# Fitting an antibody to an aromatic and acidic surface of RlbA

A surface that mixes aromatic rings with carboxylates poses two chemical problems at once: the rings favor being covered, while the charges are costly to bury without polar partners. The antibody Fv described here faced such a site on the probable ribosome maturation protein RlbA from Bacillus subtilis. All structures and binding effects below were inferred by computation, not observed.

Target sequence: MANPISIDTEMITLGQFLKLADVIQSGGMAKWFLSEHEVLVNDEPDNRRGRKLYVGDVVEIEGFGSFQVVN

Starting antibody: VH: QVQLVQSGAEVKKPGSSVKVSCKASGYIFIFATYSWVRQAPGQGLEYLGIIAPAFGLKNYNEKFKGRVTITADKSTSTAYMELSSLRSEDTAVYYCARSDLKTRVPTKGTNVWGQGTMVTVSS VL: DVVMTQSPLSLPVTLGQPASISCRSSQSLQDSEGSTSLYWFQQRPGQSPRRLIYKLSNRDSGVPDRFSGSGSGTDFTLKISRVEAEDVGVYYCMQTLRGSMTFGQGTKLEIK

The predicted pose of the binder on its target:
Amino acid sequence: MANPISIDTEMITLGQFLKLADVIQSGGMAKWFLSEHEVLVNDEPDNRRGRKLYVGDVVEIEGFGSFQVVN
Amino acid sequence: QVQLVQSGAEVKKPGSSVKVSCKASGYIFIFATYSWVRQAPGQGLEYLGIIAPAFGLKNYNEKFKGRVTITADKSTSTAYMELSSLRSEDTAVYYCARSDLKTRVPTKGTNVWGQGTMVTVSS
Amino acid sequence: DVVMTQSPLSLPVTLGQPASISCRSSQSLQDSEGSTSLYWFQQRPGQSPRRLIYKLSNRDSGVPDRFSGSGSGTDFTLKISRVEAEDVGVYYCMQTLRGSMTFGQGTKLEIK
């Protein structure tokens, strides 16, 4: 079951999402985190910090479970 | 030489809790993830959960959600796993395992296992 | 959830002969770098598990070159070119890419 993460905008990037979901403690950690952990977006590998995410998208972090963008 | 030393064997009654420690040495504690895996007698390996101390990030096997708590103490380089509401089927050897964060070692990451902690749940 | 299925579950082998263990995943294990997040572990009798192979085909330090991993997509194989007495134990495949860490059921290798 994916952890729901609410956004107030139409879109956020993967890097912004990690901070919002409390996966990382500051935005500056996004590059480090993504270099260490594999990420799937909607079942497809995608570790790009700039990957755009919309409501309904599911982010899965290697070993740490799933998060879903919600409104 | 990374080492993981676990706390000693425990005998517990049903309904109680157990907390197993895993002391890491030989490398920087926060440059790794720590996983907990158990093995019931004669059975295969079963994942319990993981912690990344550098990020404070945790995840648990859904089967154990609500009964397992994984923590880390950076000051003592020790990971912990606590399992509550113990049942006889929780009788197993509990292992901790360390995997290096892939960008934080001069060579490819290593995977190291503790010696295991036998937890016996009986009346 | 990813299901990891090993075969055979029991593998009696004559000393000095090759052995082959199959593992199948219910979903692709290819990561964003094109590597395959598939791992092999060995557990000798009475010992903790030990990683043999990481990322499909890379041997861990101290693992003899008679061990090799291969495969693609969802089908993977661990091979031992010449089984030695010290190879007795249970072998597990494992994935960490998708969902919770998942092990195969194990393959018990015995000398017959």
């Amino acid at each position: 079951m994916a952890n729901p993460i609410s956004i107030d905008t139409e879109m956020i990037t993967l890097g912004q999402f990690l901070k919002l979901a409390d996966v990382i403690q500051s935005g500056g950690m996004a590059k480090w985190f993504l270099s260490e952990h594999e990420v799937l977006v909607n079942d497809e590998p995608d570790n790009r910090r700039g990957r755009k995410l919309y409501v309904g998208d599911v982010v899965e972090i290697e070993g740490f479970g799933s998060f879903q963008v919600v409104n | 030489q990374v080492q993981l030393v676990q706390s000693g064997a425990e005998v517990k009654k049903p309904g109680s809790s157990v907390k197993v420690s895993c002391k890491a040495s030989g490398y920087i504690f926060i440059f790794a993830t720590y996983s907990w895996v158990r093995q019931a007698p004669g059975q295969g390996l079963e994942y319990l959960g993981i912690i990344a101390p550098a990020f404070g990030l945790k995840n648990y096997n859904e089967k154990f959600k609500g009964r397992v708590t994984i923590t880390a103490d950076k000051s003592t380089s020790t990971a912990y796993m606590e399992l509550s509401s113990l049942r006889s089927e929780d009788t197993a050897v509990y292992y901790c395992a360390r995997s290096d964060l892939k960008t934080r070692v001069p060579t490819k990451g290593t995977n190291v296992w503790g010696q295991g902690t036998m937890v016996t749940v009986s009346s | 959830d990813v299901v990891m299925t090993q075969s055979p579950l029991s593998l009696p082998v004559t000393l000095g002969q090759p052995a082959s263990i199959s593992c199948r995943s219910s979903q692709s294990l290819q990561d964003s770098e094109g590597s395959t997040s598939l791992y092999w572990f060995q557990q000798r009798p009475g010992q903790s598990p030990r990683r043999l192979i990481y990322k499909l085909s890379n041997r861990d330090s101290g693992v003899p070159d008679r061990f090799s991993g291969s495969g693609s997509g969802t089908d993977f194989t661990l091979k031992i070119s010449r089984v030695e007495a010290e190879d007795v134990g249970v072998y597990y495949c494992m994935q960490t890419l998708r969902g919770s860490m998942t092990f195969g059921q194990g393959t018990k290798l015995e000398i017959k």

Residues were numbered sequentially along each chain, not by an antibody convention. At the start, CDR-H2 covered target W32, F33 and F64, CDR-H3 met target E36 at the end of a helix, and the light chain faced acidic loops and strands. A script chose the replacements, and each design was built on and compared with the current lead.

## Design 1: heavy T103Y and light Q30V

Heavy T103 in CDR-H3 had touched target S35 and hydrogen-bonded to target E36, while light Q30 in CDR-L1 had no steady contact. Replacing both was predicted to be harmful, and the start remained the current lead. Neither new residue could be placed reliably, though tyrosine may have been too long to reproduce threonine's bonding.

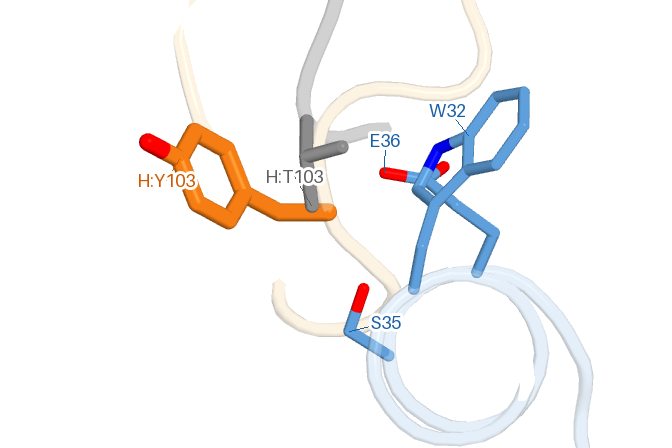
Heavy T103Y is shown with the old side chain in gray, the new one in orange, and target W32, S35 and E36 in blue. Throughout, dashed lines are the polar contacts of just the one model drawn; only those that persist from model to model count as bonds in the text.

## Design 2: heavy F31D

Heavy F31 in CDR-H1 had made no lasting contact with the target. Aspartate brought a large predicted gain, and this design became the current lead. The new residue found no steady partner either, but the antibody shifted. Heavy A54 gained a backbone hydrogen bond to target Q25, while heavy I50 and A52 left target F64. The benefit was probably indirect.

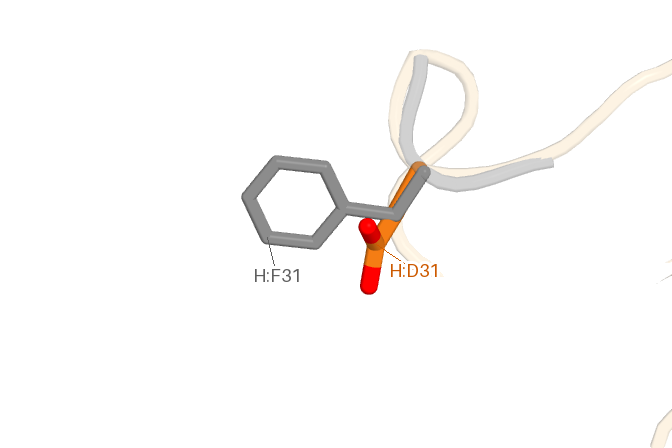
Heavy F31D is shown with the old binder laid onto the new pose and no target residue close enough to draw.

## Design 3: heavy I28T

Heavy I28, also in CDR-H1, had likewise lacked a regular partner. The threonine variant was predicted to bind far more weakly and was dropped. Its pose was uncertain, and the contacts did not explain the loss.

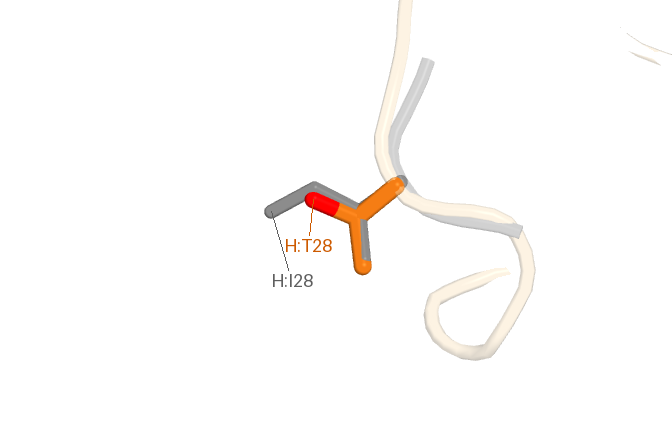
Heavy I28T is shown with the old binder overlaid on the new pose and no target residue in range.

## Design 4: heavy T33D, heavy G56E and light M101I

Heavy T33 in CDR-H1 had rested against target F64. Neither heavy G56 in CDR-H2 nor light M101 in CDR-L3 had a steady contact. Together, the replacements were predicted to stabilize the complex, and all were carried forward.

Heavy D33 still touched target F64 and added a hydrogen bond to target H37, while heavy E56 hydrogen-bonded to target Q25. The pose shifted again, returning heavy I50 and A52 to target F64. Carboxylates accept hydrogen bonds well from histidine and glutamine, a plausible source of the gain, though this design separated none of the contributions.

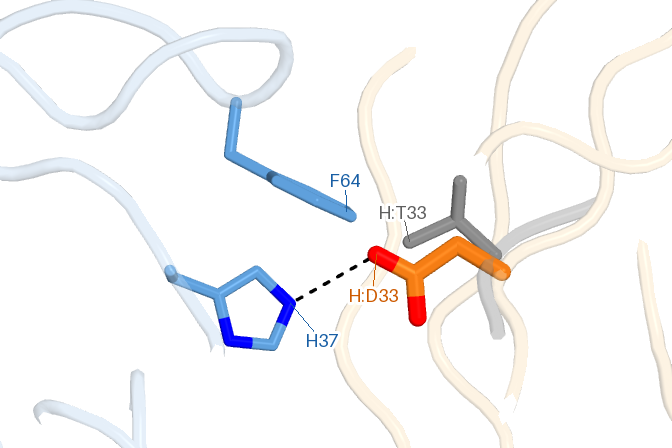
Heavy T33D is shown beside target H37 and F64, with the old binder laid onto the new pose.

## Design 5: heavy D33T

This replacement restored threonine where heavy D33 had engaged target H37 and F64. The result was a large predicted loss, so aspartate stayed. No dependable pose emerged. Because nothing else changed, the comparison showed that the current lead relied on this aspartate, probably for its bond to the histidine.

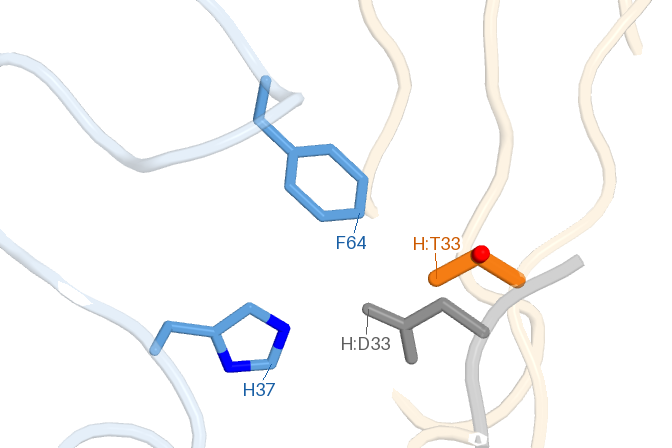
Heavy D33T is shown with target H37 and F64.

## Design 6: heavy D33L, heavy R104N and light I101Y

Heavy D33 had bonded to target H37, heavy R104 in CDR-H3 had formed a salt bridge with target E38, and light I101 had no consistent partner. The combination was predicted to be very harmful and was set aside. The new residues could not be positioned with confidence. Leucine cannot hydrogen-bond through its side chain and asparagine cannot form a salt bridge, so either heavy replacement could have contributed, as could the bulky tyrosine.

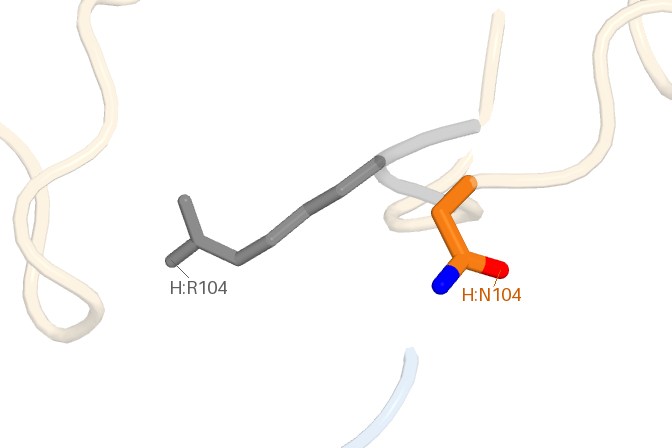
Heavy R104N is shown with the old binder overlaid on the new pose and no target residue near enough to draw.

## Design 7: heavy K58T and light L97A

Heavy K58 in CDR-H2 had only grazed target F64, whereas light L97 in CDR-L3 had leaned on target L40. This design was predicted to bind more tightly and became the current lead.

Heavy T58 remained marginal, and light A97 made no steady contact. A backbone hydrogen bond between light G99 and target G65 appeared as one between light T96 and target G63 disappeared. The smaller alanine may have let CDR-L3 settle differently, but neither replacement was tested alone.

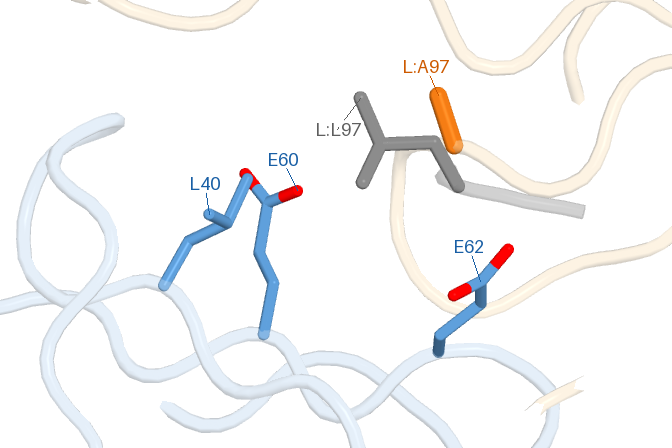
Light L97A is shown near target L40, E60 and E62.

## Design 8: heavy D33T, heavy T103S and light E33R

Heavy D33 had contacted target H37 and F64, heavy T103 had touched target E36, and light E33 in CDR-L1 had lain against target P45. These replacements were predicted to destabilize the complex greatly and were not kept. The modelled pose was unreliable. Since heavy D33T alone had caused a large predicted loss, the result said little about its companions.

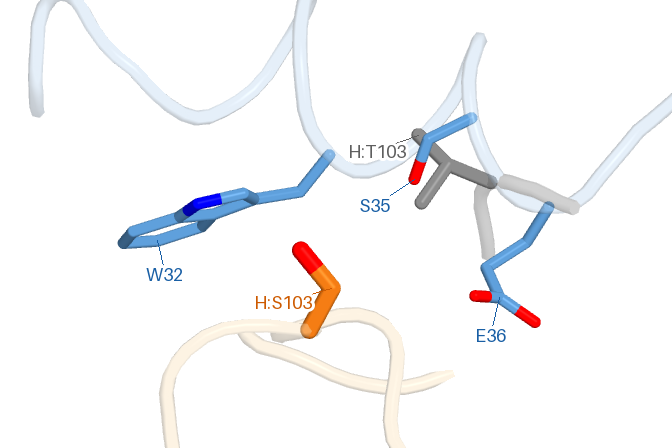
Heavy T103S is shown with target W32, S35 and E36, the old binder laid onto the new pose.

## Design 9: heavy L57A, heavy R104T and light D31I

Heavy L57 in CDR-H2 had nestled among target V23, F33 and F64. Heavy R104 had no steady partner in the current lead, and light D31 in CDR-L1 had touched target L40 and P45. A predicted loss followed, and the design was discarded.

Heavy A57 kept the same neighbors, heavy T104 met target E36, and light I31 touched target E38 and L40. Alanine probably filled the hydrophobic patch less completely, although the other replacements may have shared the cost.

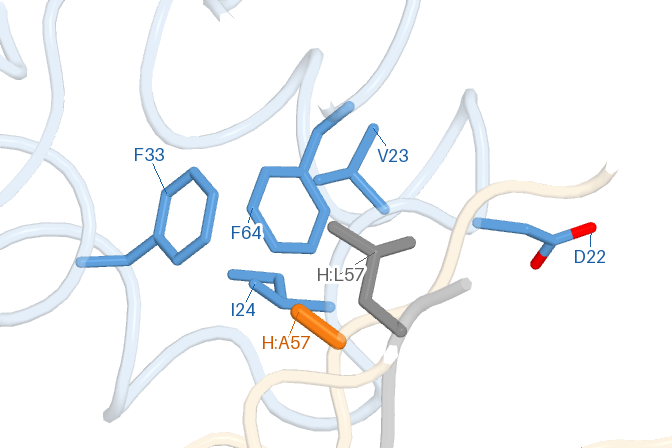
Heavy L57A is shown among target D22, V23, I24, F33 and F64.

## Design 10: light D31L and light T96R

Light D31 had sat against target L40 and P45, and light T96 in CDR-L3 had hydrogen-bonded to target E62. The pair was predicted to be harmful, leaving the current lead unchanged.

Light R96 formed a salt bridge with target E62, and light L31 retained only target L40. Nearby, light S32 lost its hydrogen bonds to target D43. The new charge pair may not have repaid the loosening of CDR-L1.

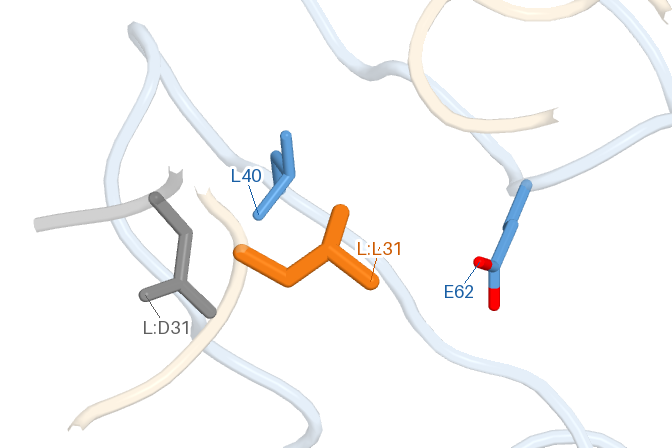
Light D31L is shown with target L40 and E62, the old binder overlaid on the new pose.

## Design 11: heavy K102N and light D31M

Heavy K102 in CDR-H3 had touched target E36, and light D31 had contacted target L40 and P45. The prediction was a probable loss, and neither replacement was retained.

Heavy N102 hydrogen-bonded to the backbone of target E36, H37 and E38, while light M31 reached target E38, L40 and E62. Light S32 again lost its bonds to target D43, which may have offset the added contacts.

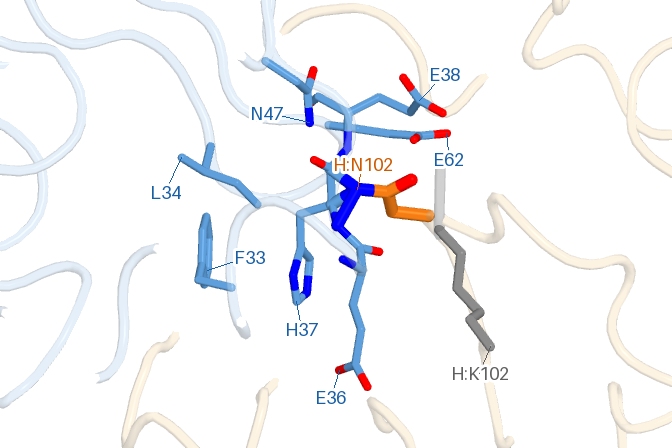
Heavy K102N is shown with nearby target residues, including E36, H37 and E38.

## Design 12: light Y39N, light T96Y and light G99N

Light Y39 in CDR-L1 and light T96 had both hydrogen-bonded to target E62, while light G99 in CDR-L3 had paired with the backbone of target G65. The variant was predicted to bind far more weakly and was dropped.

Light N39 lost contact, and light Y96 touched target E62 without bonding to it. Light N99 bonded to the backbone of target G63, F64 and G65. Depriving a carboxylate of its donors was a plausible cause, though the replacements were not separated.

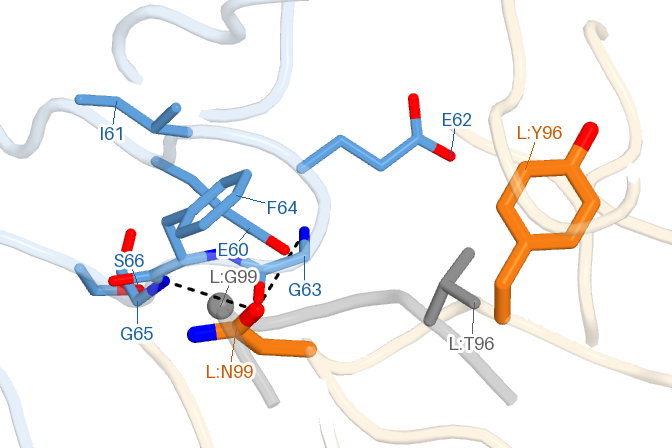
Light G99N and T96Y are shown along target residues E60 through S66.

## Design 13: heavy D100L

Heavy D100 in CDR-H3 had held no steady target contact. Leucine was predicted to be helpful, and this design became the current lead.

Heavy L100 also lacked a partner, but heavy R104 now touched target S35 and hydrogen-bonded to the backbone of target L34 and E36. Some light chain contacts lapsed, including the bond from light G99 to target G65. Removing a negative charge may have helped CDR-H3 rearrange against this acidic surface.

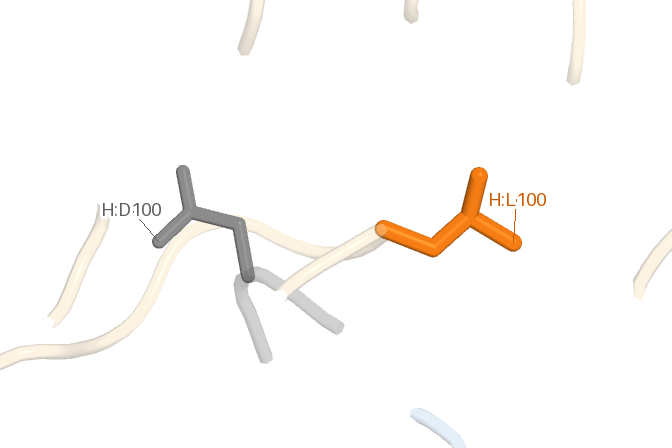
Heavy D100L is shown with the old binder laid onto the new pose and no target residue within drawing range.

## Design 14: heavy L101K

Heavy L101 in CDR-H3 had rested on target E62. Lysine was predicted to destabilize the complex, so leucine stayed. Heavy K101 formed a salt bridge with target E36, but heavy R104 lost contacts with target L34, S35 and E36. The lysine apparently competed with the arginine for the end of the helix.

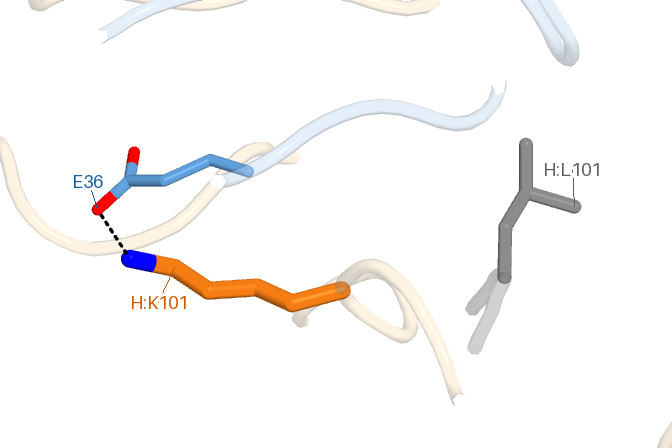
Heavy L101K is shown beside target E36, with the old binder overlaid on the new pose.

## Design 15: light G99S

Light G99 had only brushed target E60, G65 and S66. Serine was predicted to be harmless but offered no clear gain, and glycine was retained. Light S99 lay against target G65, while light R98 lost a backbone hydrogen bond to target E60. Small gains and losses may have cancelled.

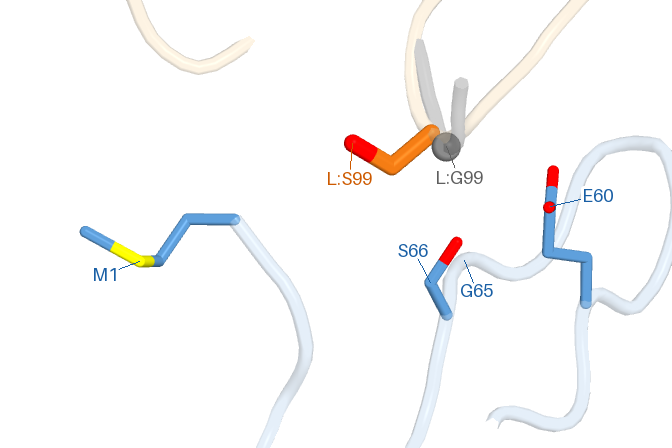
Light G99S is shown with target M1, E60, G65 and S66.

## The resulting antibody

Design 13 was the best overall, with a confidently modelled interface and a large predicted gain over the start. It carried heavy F31D, T33D, G56E, K58T and D100L, along with light L97A and M101I.

Final sequence: VH: QVQLVQSGAEVKKPGSSVKVSCKASGYIFIDADYSWVRQAPGQGLEYLGIIAPAFELTNYNEKFKGRVTITADKSTSTAYMELSSLRSEDTAVYYCARSLLKTRVPTKGTNVWGQGTMVTVSS VL: DVVMTQSPLSLPVTLGQPASISCRSSQSLQDSEGSTSLYWFQQRPGQSPRRLIYKLSNRDSGVPDRFSGSGSGTDFTLKISRVEAEDVGVYYCMQTARGSITFGQGTKLEIK

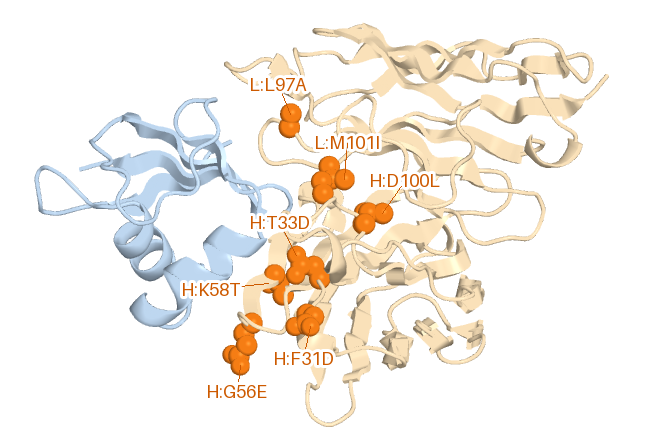
The whole final complex is shown with the target in pale blue, the binder in pale orange, and side chains that differ from the start as orange spheres.

## What the predictions favored against RlbA

On the heavy chain, the predictions favored hydrophobic cover from I50, A52, A54, F55 and L57 over the patch around target W32, F33 and F64. Beside it, aspartate at heavy 33, bonded to target H37, was the best-supported polar contact. Aspartate at heavy 31, isoleucine at heavy 28 and leucine at heavy 100 each beat the alternative tested, despite lacking steady contacts in the final model.

The acidic side was met by donors and positive charges. Light Y39, K55 and T96 surrounded target E62, light S32 and R98 held target D43, and heavy R104 and K108 engaged the helix end around target E36.

The predictions argued against threonine at heavy 28 and against giving up heavy D33. Hydrophobic residues at light 31, alanine at heavy 57 and bulky residues at light 96 also fared poorly, though only in combinations. Added positive charge was no general remedy: designs with lysine at heavy 101 or arginine at light 96 gained a salt bridge, lost existing contacts and were predicted to bind more weakly.